Recognition of a Sco protein by a nanobody

The target is protein SCO1/2 from Sphingomonadaceae, possibly a single domain of it. Its site is made mostly of loops, edged by short pieces of helix and strand. All structures and binding outcomes described here come from computation, and none has been measured.

Target sequence: MNLPRIALLSLLLSLGPVLAGCDKTPPAEPPLAGSSIGGPFTLIDQQGKTVRASDFAGKYRIVYFGYTYCPDVCPVDMQNIGGGMAKLRPTDPDLARKVAVIFISLDPERDTPDVVGKFVSAFGPDIIGLTGSAKAIDAAAKEYKVFYKKAQPEGASGYLINHSNAAYLMGPQGEPIALLSADESPQAVADELRKWVQ

Starting nanobody: EVQLLESGGGLVQPGGSLRLSCAASGRTIEGLILAWFRQAPGKERELVSEIFGDDPPIYADSVKGRFTISRDNSKNTLYLQMNSLKPEDTAVYYCNAINLGHGGIGVYWGQGTLVTVSS

Co-folded model of the target and the binder:
Amino acid sequence: MNLPRIALLSLLLSLGPVLAGCDKTPPAEPPLAGSSIGGPFTLIDQQGKTVRASDFAGKYRIVYFGYTYCPDVCPVDMQNIGGGMAKLRPTDPDLARKVAVIFISLDPERDTPDVVGKFVSAFGPDIIGLTGSAKAIDAAAKEYKVFYKKAQPEGASGYLINHSNAAYLMGPQGEPIALLSADESPQAVADELRKWVQ
Amino acid sequence: EVQLLESGGGLVQPGGSLRLSCAASGRTIEGLILAWFRQAPGKERELVSEIFGDDPPIYADSVKGRFTISRDNSKNTLYLQMNSLKPEDTAVYYCNAINLGHGGIGVYWGQGTLVTVSS
Repeated sequence: MNLPRIALLSLLLSLGPVLAGCDKTPPAEPPLAGSSIGGPFTLIDQQGKTVRASDFAGKYRIVYFGYTYCPDVCPVDMQNIGGGMAKLRPTDPDLARKVAVIFISLDPERDTPDVVGKFVSAFGPDIIGLTGSAKAIDAAAKEYKVFYKKAQPEGASGYLINHSNAAYLMGPQGEPIALLSADESPQAVADELRKWVQ
Repeated sequence: EVQLLESGGGLVQPGGSLRLSCAASGRTIEGLILAWFRQAPGKERELVSEIFGDDPPIYADSVKGRFTISRDNSKNTLYLQMNSLKPEDTAVYYCNAINLGHGGIGVYWGQGTLVTVSS
């Protein structure tokens, strides 16, 4: 075993093992590069039109899984995503045109095309709201590693869905790029888009 | 915040074996997407293997049948058993974790451990 070479590499990396955050990733590569996140889907948009993942070839995509009955987290995340796009349009219009914003429902029973359409329209122009059969939605969620499960809180008049709250930035070939900080602010989303969208 | 620390790398002859470990701290590894990546000199970083939930593990074609990913939730540790090692396996191996849920959505990387396969 060549301990001097291992020790040298360890010494170069050991000066900062305790981190303030997530920035141990090499700066030259997207954080999700090579990950298995992503894949095909076939869903229905707010106009009732069939939409496939391949329809977005050549465009970056913000993909967010949620549901319209979500009481707080999904609306906040979607507001930050829409707000981030709104910040980019006047300052970086070419960049903004390269990005599609896609909301995918996890709740086919309540989220009809019309319901999803009304929901996404609150967060900005041109946001694509997708729904579909339970099977098609489950297949899409599995491709993106999204966990979701119905929950009936005590005293609730309906069900909620516990789910992953990640906002994915996907590249022009559908490859995973990064997780966006949709839980922080519109500015954080805009800054991350400037960083990765080329 | 998740911190990942790899160990078990070293120099080994072709046909040999090594077991890599990735000790996690800051939170439990249960529910994370866990992976090993590697980067050979002059090449892009590539996925070696991934494990998530109860799904079958994913392996790069170049390592199928020779490498086995596993995790031990009680020790908060991810493993890579590497058998029948070849010179082409020479790389820095990185542990990776992705949290898509509670406890800080993010992508986390270890600092890497060097594996050299040479006679």

Numbering runs sequentially along each chain, without an antibody scheme. At the start, the nanobody's CDR1 and CDR2 converge on the target's Lys145, while CDR3 lies against a largely nonpolar surface that includes Pro31, Leu32, Ala166 and Leu179. Each step makes substitutions in the nanobody and is compared with the baseline, the best design so far.

Step 1 combines I33F and G106M. In CDR1, Ile33 packs against the target's Ile37 and Lys145, while Gly106 in CDR3 only grazes Leu179. Computed binding goes down sharply, and the variant cannot be placed with confidence. Both substitutions add bulk, so crowding is plausible at either position.

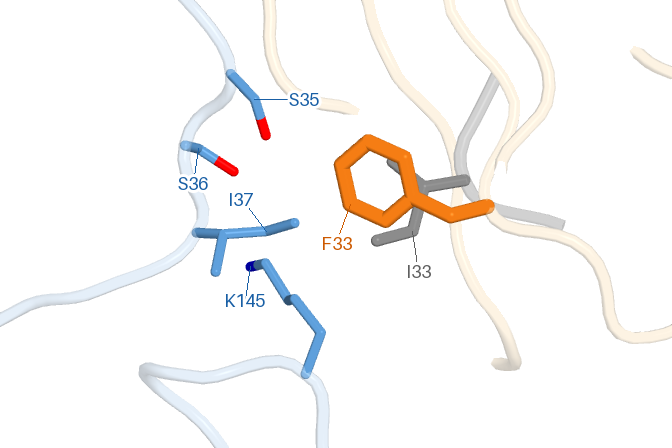
I33F near the target's Ser36, Ile37 and Lys145, with the old side chain gray, the new one orange and target residues blue. Dashes in these pictures mark polar contacts in a single prediction; the description keeps to bonds found in a majority of the models.

Step 2 makes I98D and L100I in CDR3. Ile98 rests on the target's Leu32 and Ile37, and Leu100 on Lys145, Ala166, Tyr168 and Leu179. The result is a large predicted loss, with no reliable pose. A carboxylate among nonpolar groups is probably costly, although the altered branching at position 100 may also matter.

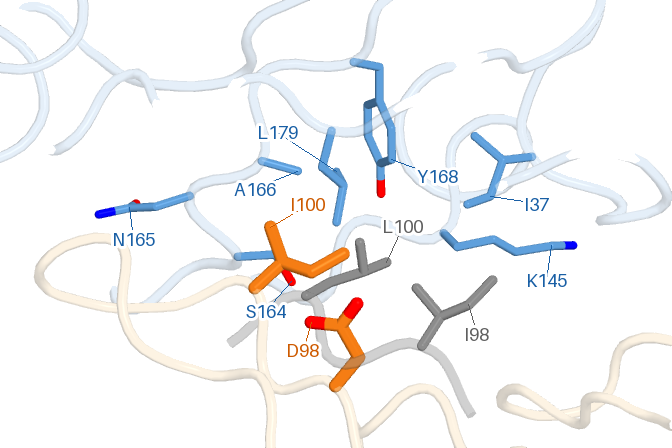
L100I and I98D with the target's Ile37, Lys145, Ala166, Tyr168 and Leu179.

Step 3 brings together I58R, L100P and V107Y. Ile58 in CDR2 skims the target's Ser36 and Lys145, Leu100 sits as before, and Val107 in CDR3 covers Pro31, Leu32 and Leu179. The set is computed to be favorable and becomes the baseline. The pose shifts: Arg58 meets Ser36, while Pro100 touches Ser164 and forms a main-chain hydrogen bond with Ala166. Tyr107 keeps valine's partners and adds a hydrogen bond to the Leu179 backbone. The nanobody's Phe52 also gains Val146 and Phe147, though its Ile105 leaves Asn165. The new seating may explain the gain, but no single substitution can be credited.

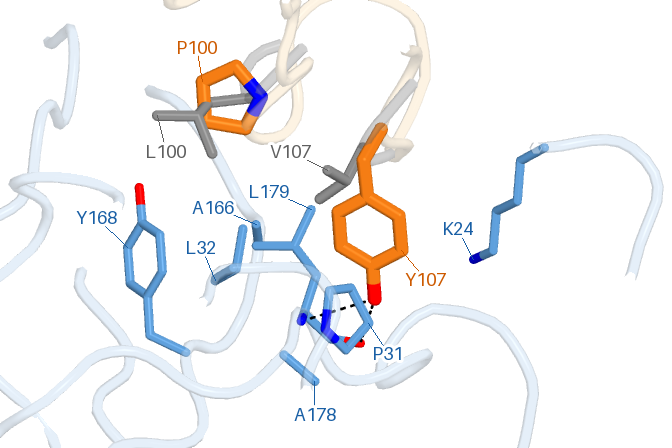
L100P and V107Y with the target's Pro31, Leu32, Ala166, Tyr168 and Leu179.

Step 4 applies P100N and Y107V to the proline lying on the target's Ser164 and Ala166 and the tyrosine bonded to Leu179. Computed binding goes up, and both are carried forward. Val107 retains the packing without the hydrogen bond. Asn100 bonds to Ser164, Tyr168 and the Lys145 backbone, and its main chain pairs with those of Asn165 and Ala166. A short amide that both donates and accepts hydrogen bonds seems well matched here, though its effect is not isolated.

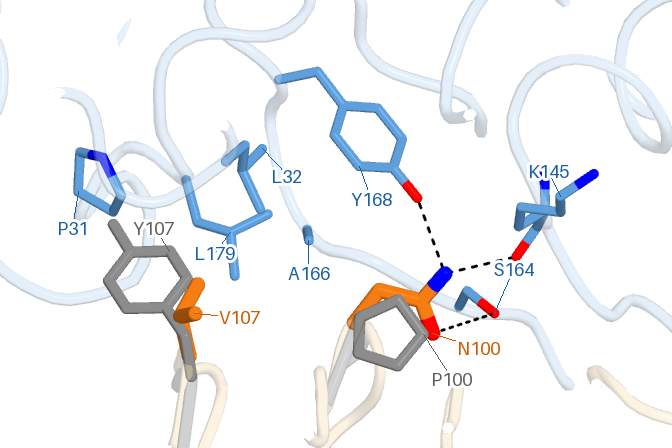
P100N and Y107V with the target's Leu32, Lys145, Ser164, Tyr168 and Leu179.

Step 5 pairs I33M with N100E. Ile33 touches the target's Ile37 and Lys145, and Asn100 holds the network just described. A large predicted loss follows. Met33 keeps both partners. Glu100 preserves the main-chain pairing and the bond to Tyr168, but loses those to Ser164 and the Lys145 backbone, probably because it is longer and lacks a side-chain donor. The nanobody's Glu50 also loses its salt bridge to Lys145, and its Glu44 approaches the target's like-charged Glu29.

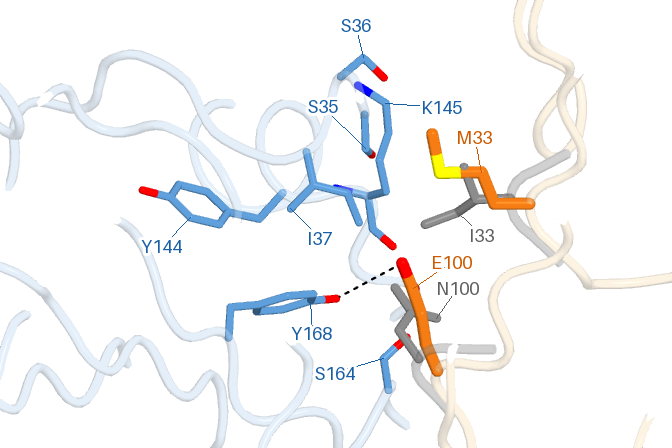
N100E and I33M with the target's Ile37, Lys145, Ser164 and Tyr168.

Step 6 is H102S, at a CDR3 histidine that leans on the target's Val73 and Asn165. Computed binding is about the same, and the baseline stands. Serine only brushes Asn165, which suggests that the ring's packing contributes little.

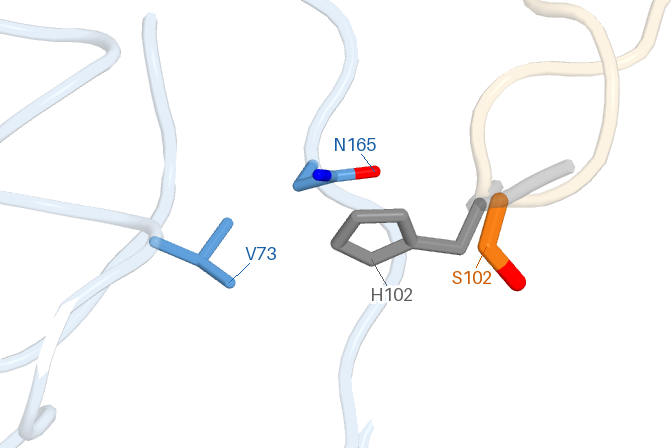
H102S beside the target's Val73 and Asn165.

Step 7 makes G101S next door, where glycine has faint contact with the target's Ser164 and Asn165. This is a predicted gain, and Ser101 joins the baseline. It lightly touches the same residues, plus His163 and Ala166, which hardly explains the result. Serine may restrain the loop beside Asn100, since it allows fewer backbone conformations than glycine.

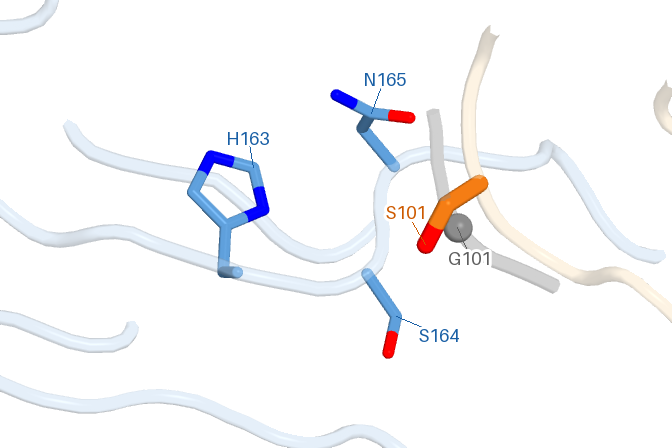
G101S beside the target's His163, Ser164 and Asn165.

Step 8 changes CDR2 with E50T and F52K. Glu50 hydrogen-bonds to the target's Ser36 and forms a salt bridge with Lys145, while Phe52 lies across Lys145, Val146 and Phe147. The pair is computed to be strongly unfavorable, and no trustworthy pose emerges. It removes an acid and an aromatic ring and brings a positive charge toward Lys145, so repulsion and lost packing are both likely.

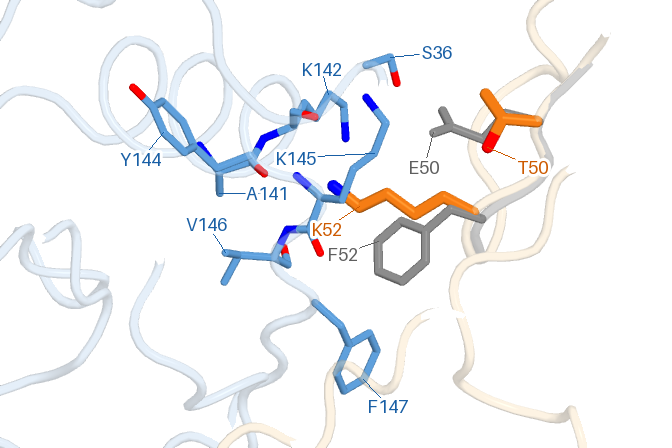
F52K and E50T, laid onto the baseline pose, with the target's Ser36, Lys145, Val146 and Phe147.

Step 9 combines I33M with D55E. Ile33 still sits on the target's Ile37 and Lys145, and Asp55 in CDR2 pairs with Lys142. Computed binding goes down. Met33 again keeps its partners, while the longer Glu55 switches its salt bridge to Lys145. Leaving Lys142 unpaired may be the cost, or flexible methionine may fit less well than isoleucine.

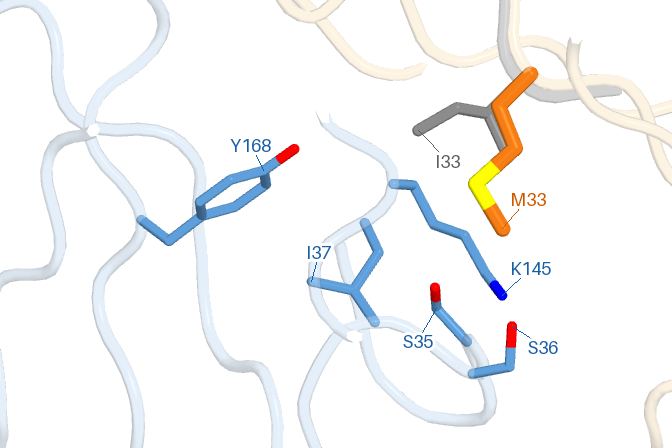
I33M with the target's Ser36, Ile37, Lys145 and Tyr168.

Step 10 is V107A, at a valine now contacting the target's Pro31 and Leu32. The prediction is essentially unchanged, so valine stays. Alanine reaches only Pro31, implying that this position's contact with Leu32 is dispensable.

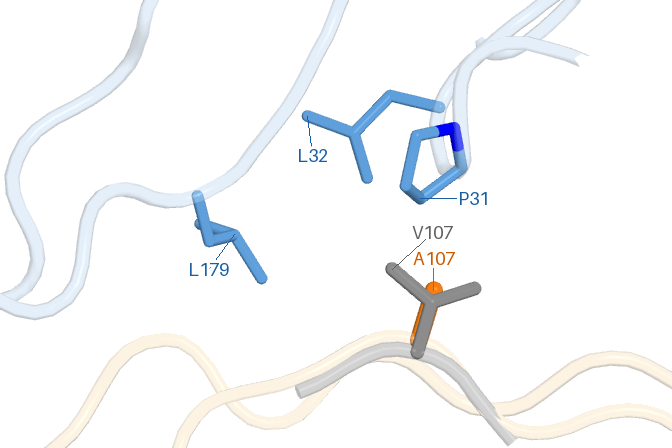
V107A with the target's Pro31, Leu32 and Leu179.

Step 11 introduces I33D, D55M and V107N. The original residues engage the target's Ile37 and Lys145, its Lys142, and its Pro31 and Leu32, respectively. Computed binding goes down steeply, leaving the pose uncertain. Two nonpolar contacts turn polar and a salt-bridging acid disappears, and any of these could be responsible.

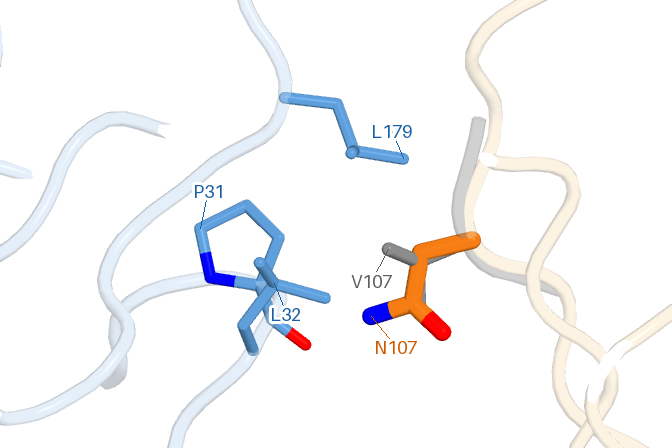
V107N, laid onto the baseline pose, with the target's Pro31, Leu32 and Leu179.

Step 12 is H102R. In the present baseline, His102 hydrogen-bonds to the target's Asp77, packs against Asn165 and Asp183, and bonds to Asn165 through its backbone. The substitution is computed to be roughly neutral and is not kept. Arginine touches Val73 and Asn165 and keeps the backbone bond, but forms no salt bridge with either aspartate. As with serine, the side chain's identity seems to matter little.

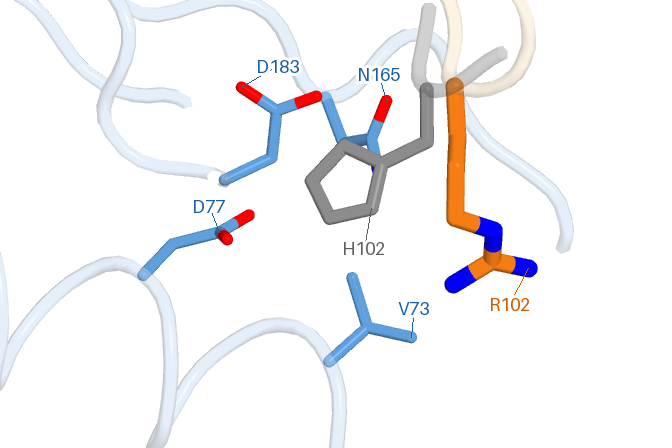
H102R with the target's Val73, Asp77, Asn165 and Asp183.

Step 13 makes S101L, I105A and V107I in CDR3. Ser101 skirts the target's residues 163 to 166, Ile105 packs against Ala166, Leu179 and Asp183, and Val107 meets Pro31 and Leu32. The predicted loss is large. Leu101 contacts Ser164 and Ile107 adds Leu179, but Ala105 retains only a trace of contact with Leu179, and the nanobody's Phe52 slips off Val146. Lost packing at 105 is a likely cause, though bulk at 101 could also disturb the loop.

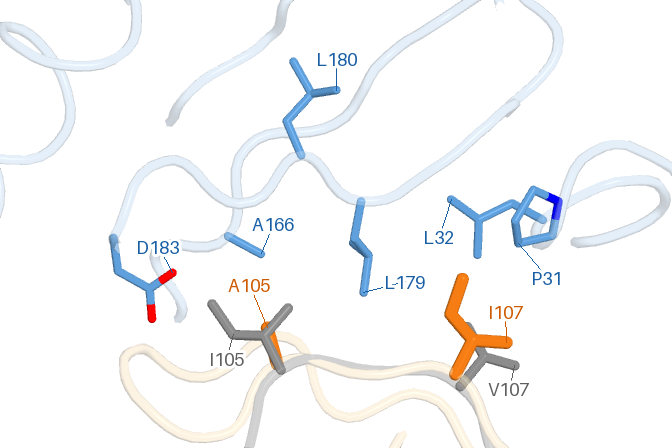
V107I and I105A with the target's Pro31, Leu32, Ala166, Leu179 and Asp183.

Step 14 joins N99Q with N100R. Asn99 scarcely reaches the target's Leu179, whereas Asn100 bonds to Lys145, Ser164, Asn165, Ala166 and Tyr168. Together they are computed to be highly unfavorable. Gln99 remains marginal. Arg100 keeps the bonds to the target's backbone but loses those to Ser164 and Tyr168, merely packing on the tyrosine and Ala166. The nanobody's Glu50 loses its salt bridge and its Phe52 loses Val146, despite new contacts with Ser36 and Pro26. As with glutamate, a long charged side chain appears to upset the arrangement around Lys145.

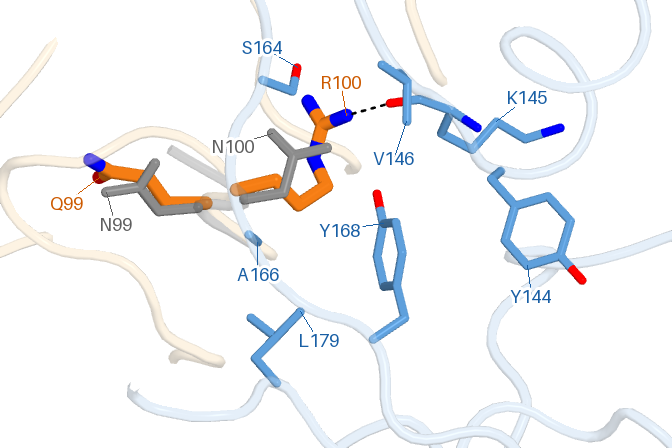
N100R and N99Q with the target's Lys145, Ser164, Ala166, Tyr168 and Leu179.

Step 15 makes N99E and G106L, at two residues that only graze the target's Leu179. Computed binding goes down heavily, and no dependable pose is found. Such slight contacts do not account for this. Both residues may help shape CDR3, and methionine at 106 also accompanied a large predicted loss.

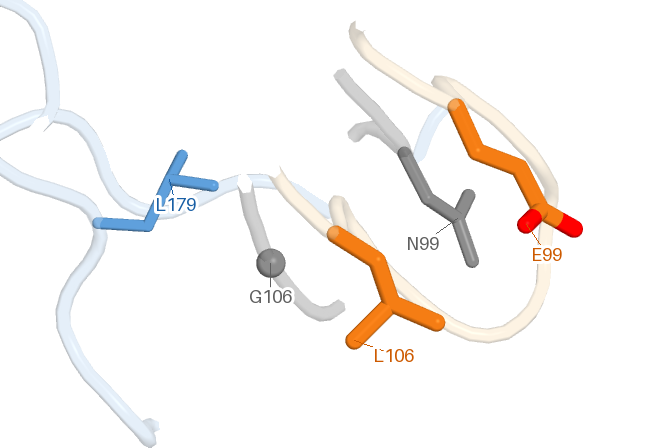
G106L and N99E beside the target's Leu179.

The best design is the baseline set in step 7, carrying I58R, L100N and G101S. It shows a large predicted gain over the start and has a confidently modelled interface.

Final nanobody: EVQLLESGGGLVQPGGSLRLSCAASGRTIEGLILAWFRQAPGKERELVSEIFGDDPPRYADSVKGRFTISRDNSKNTLYLQMNSLKPEDTAVYYCNAINNSHGGIGVYWGQGTLVTVSS

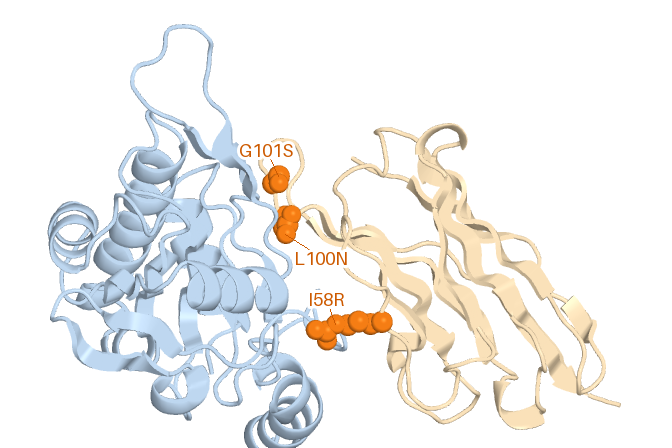
The whole final complex, with the target pale blue, the nanobody pale orange and side chains that differ from the start as orange spheres.

For this target, the predictions favor a short, neutral amide at nanobody position 100, bonding to the target's Ser164, Tyr168 and nearby backbone, followed by serine at 101. Around the target's Lys145 they favor an acid at 50, an aromatic ring at 52 and isoleucine at 33, with aspartate at 55 facing Lys142. Nonpolar side chains at 98 and 105 cover the target's Leu32 and Leu179, and the framework's Phe37 and Arg45 meet its Gly34 and Glu29. Arg58 is retained, but was never tested alone and lies near the like-charged Lys145.

Position 102 tolerates serine or arginine, and 107 tolerates alanine. The predictions argue against long charged residues at 100, positive charge at 52, acids at 33, 98 or 99, a truncated side chain at 105 and bulk at 106. These cautions rest on combined substitutions, so each is less certain than the single-substitution results at 101, 102 and 107.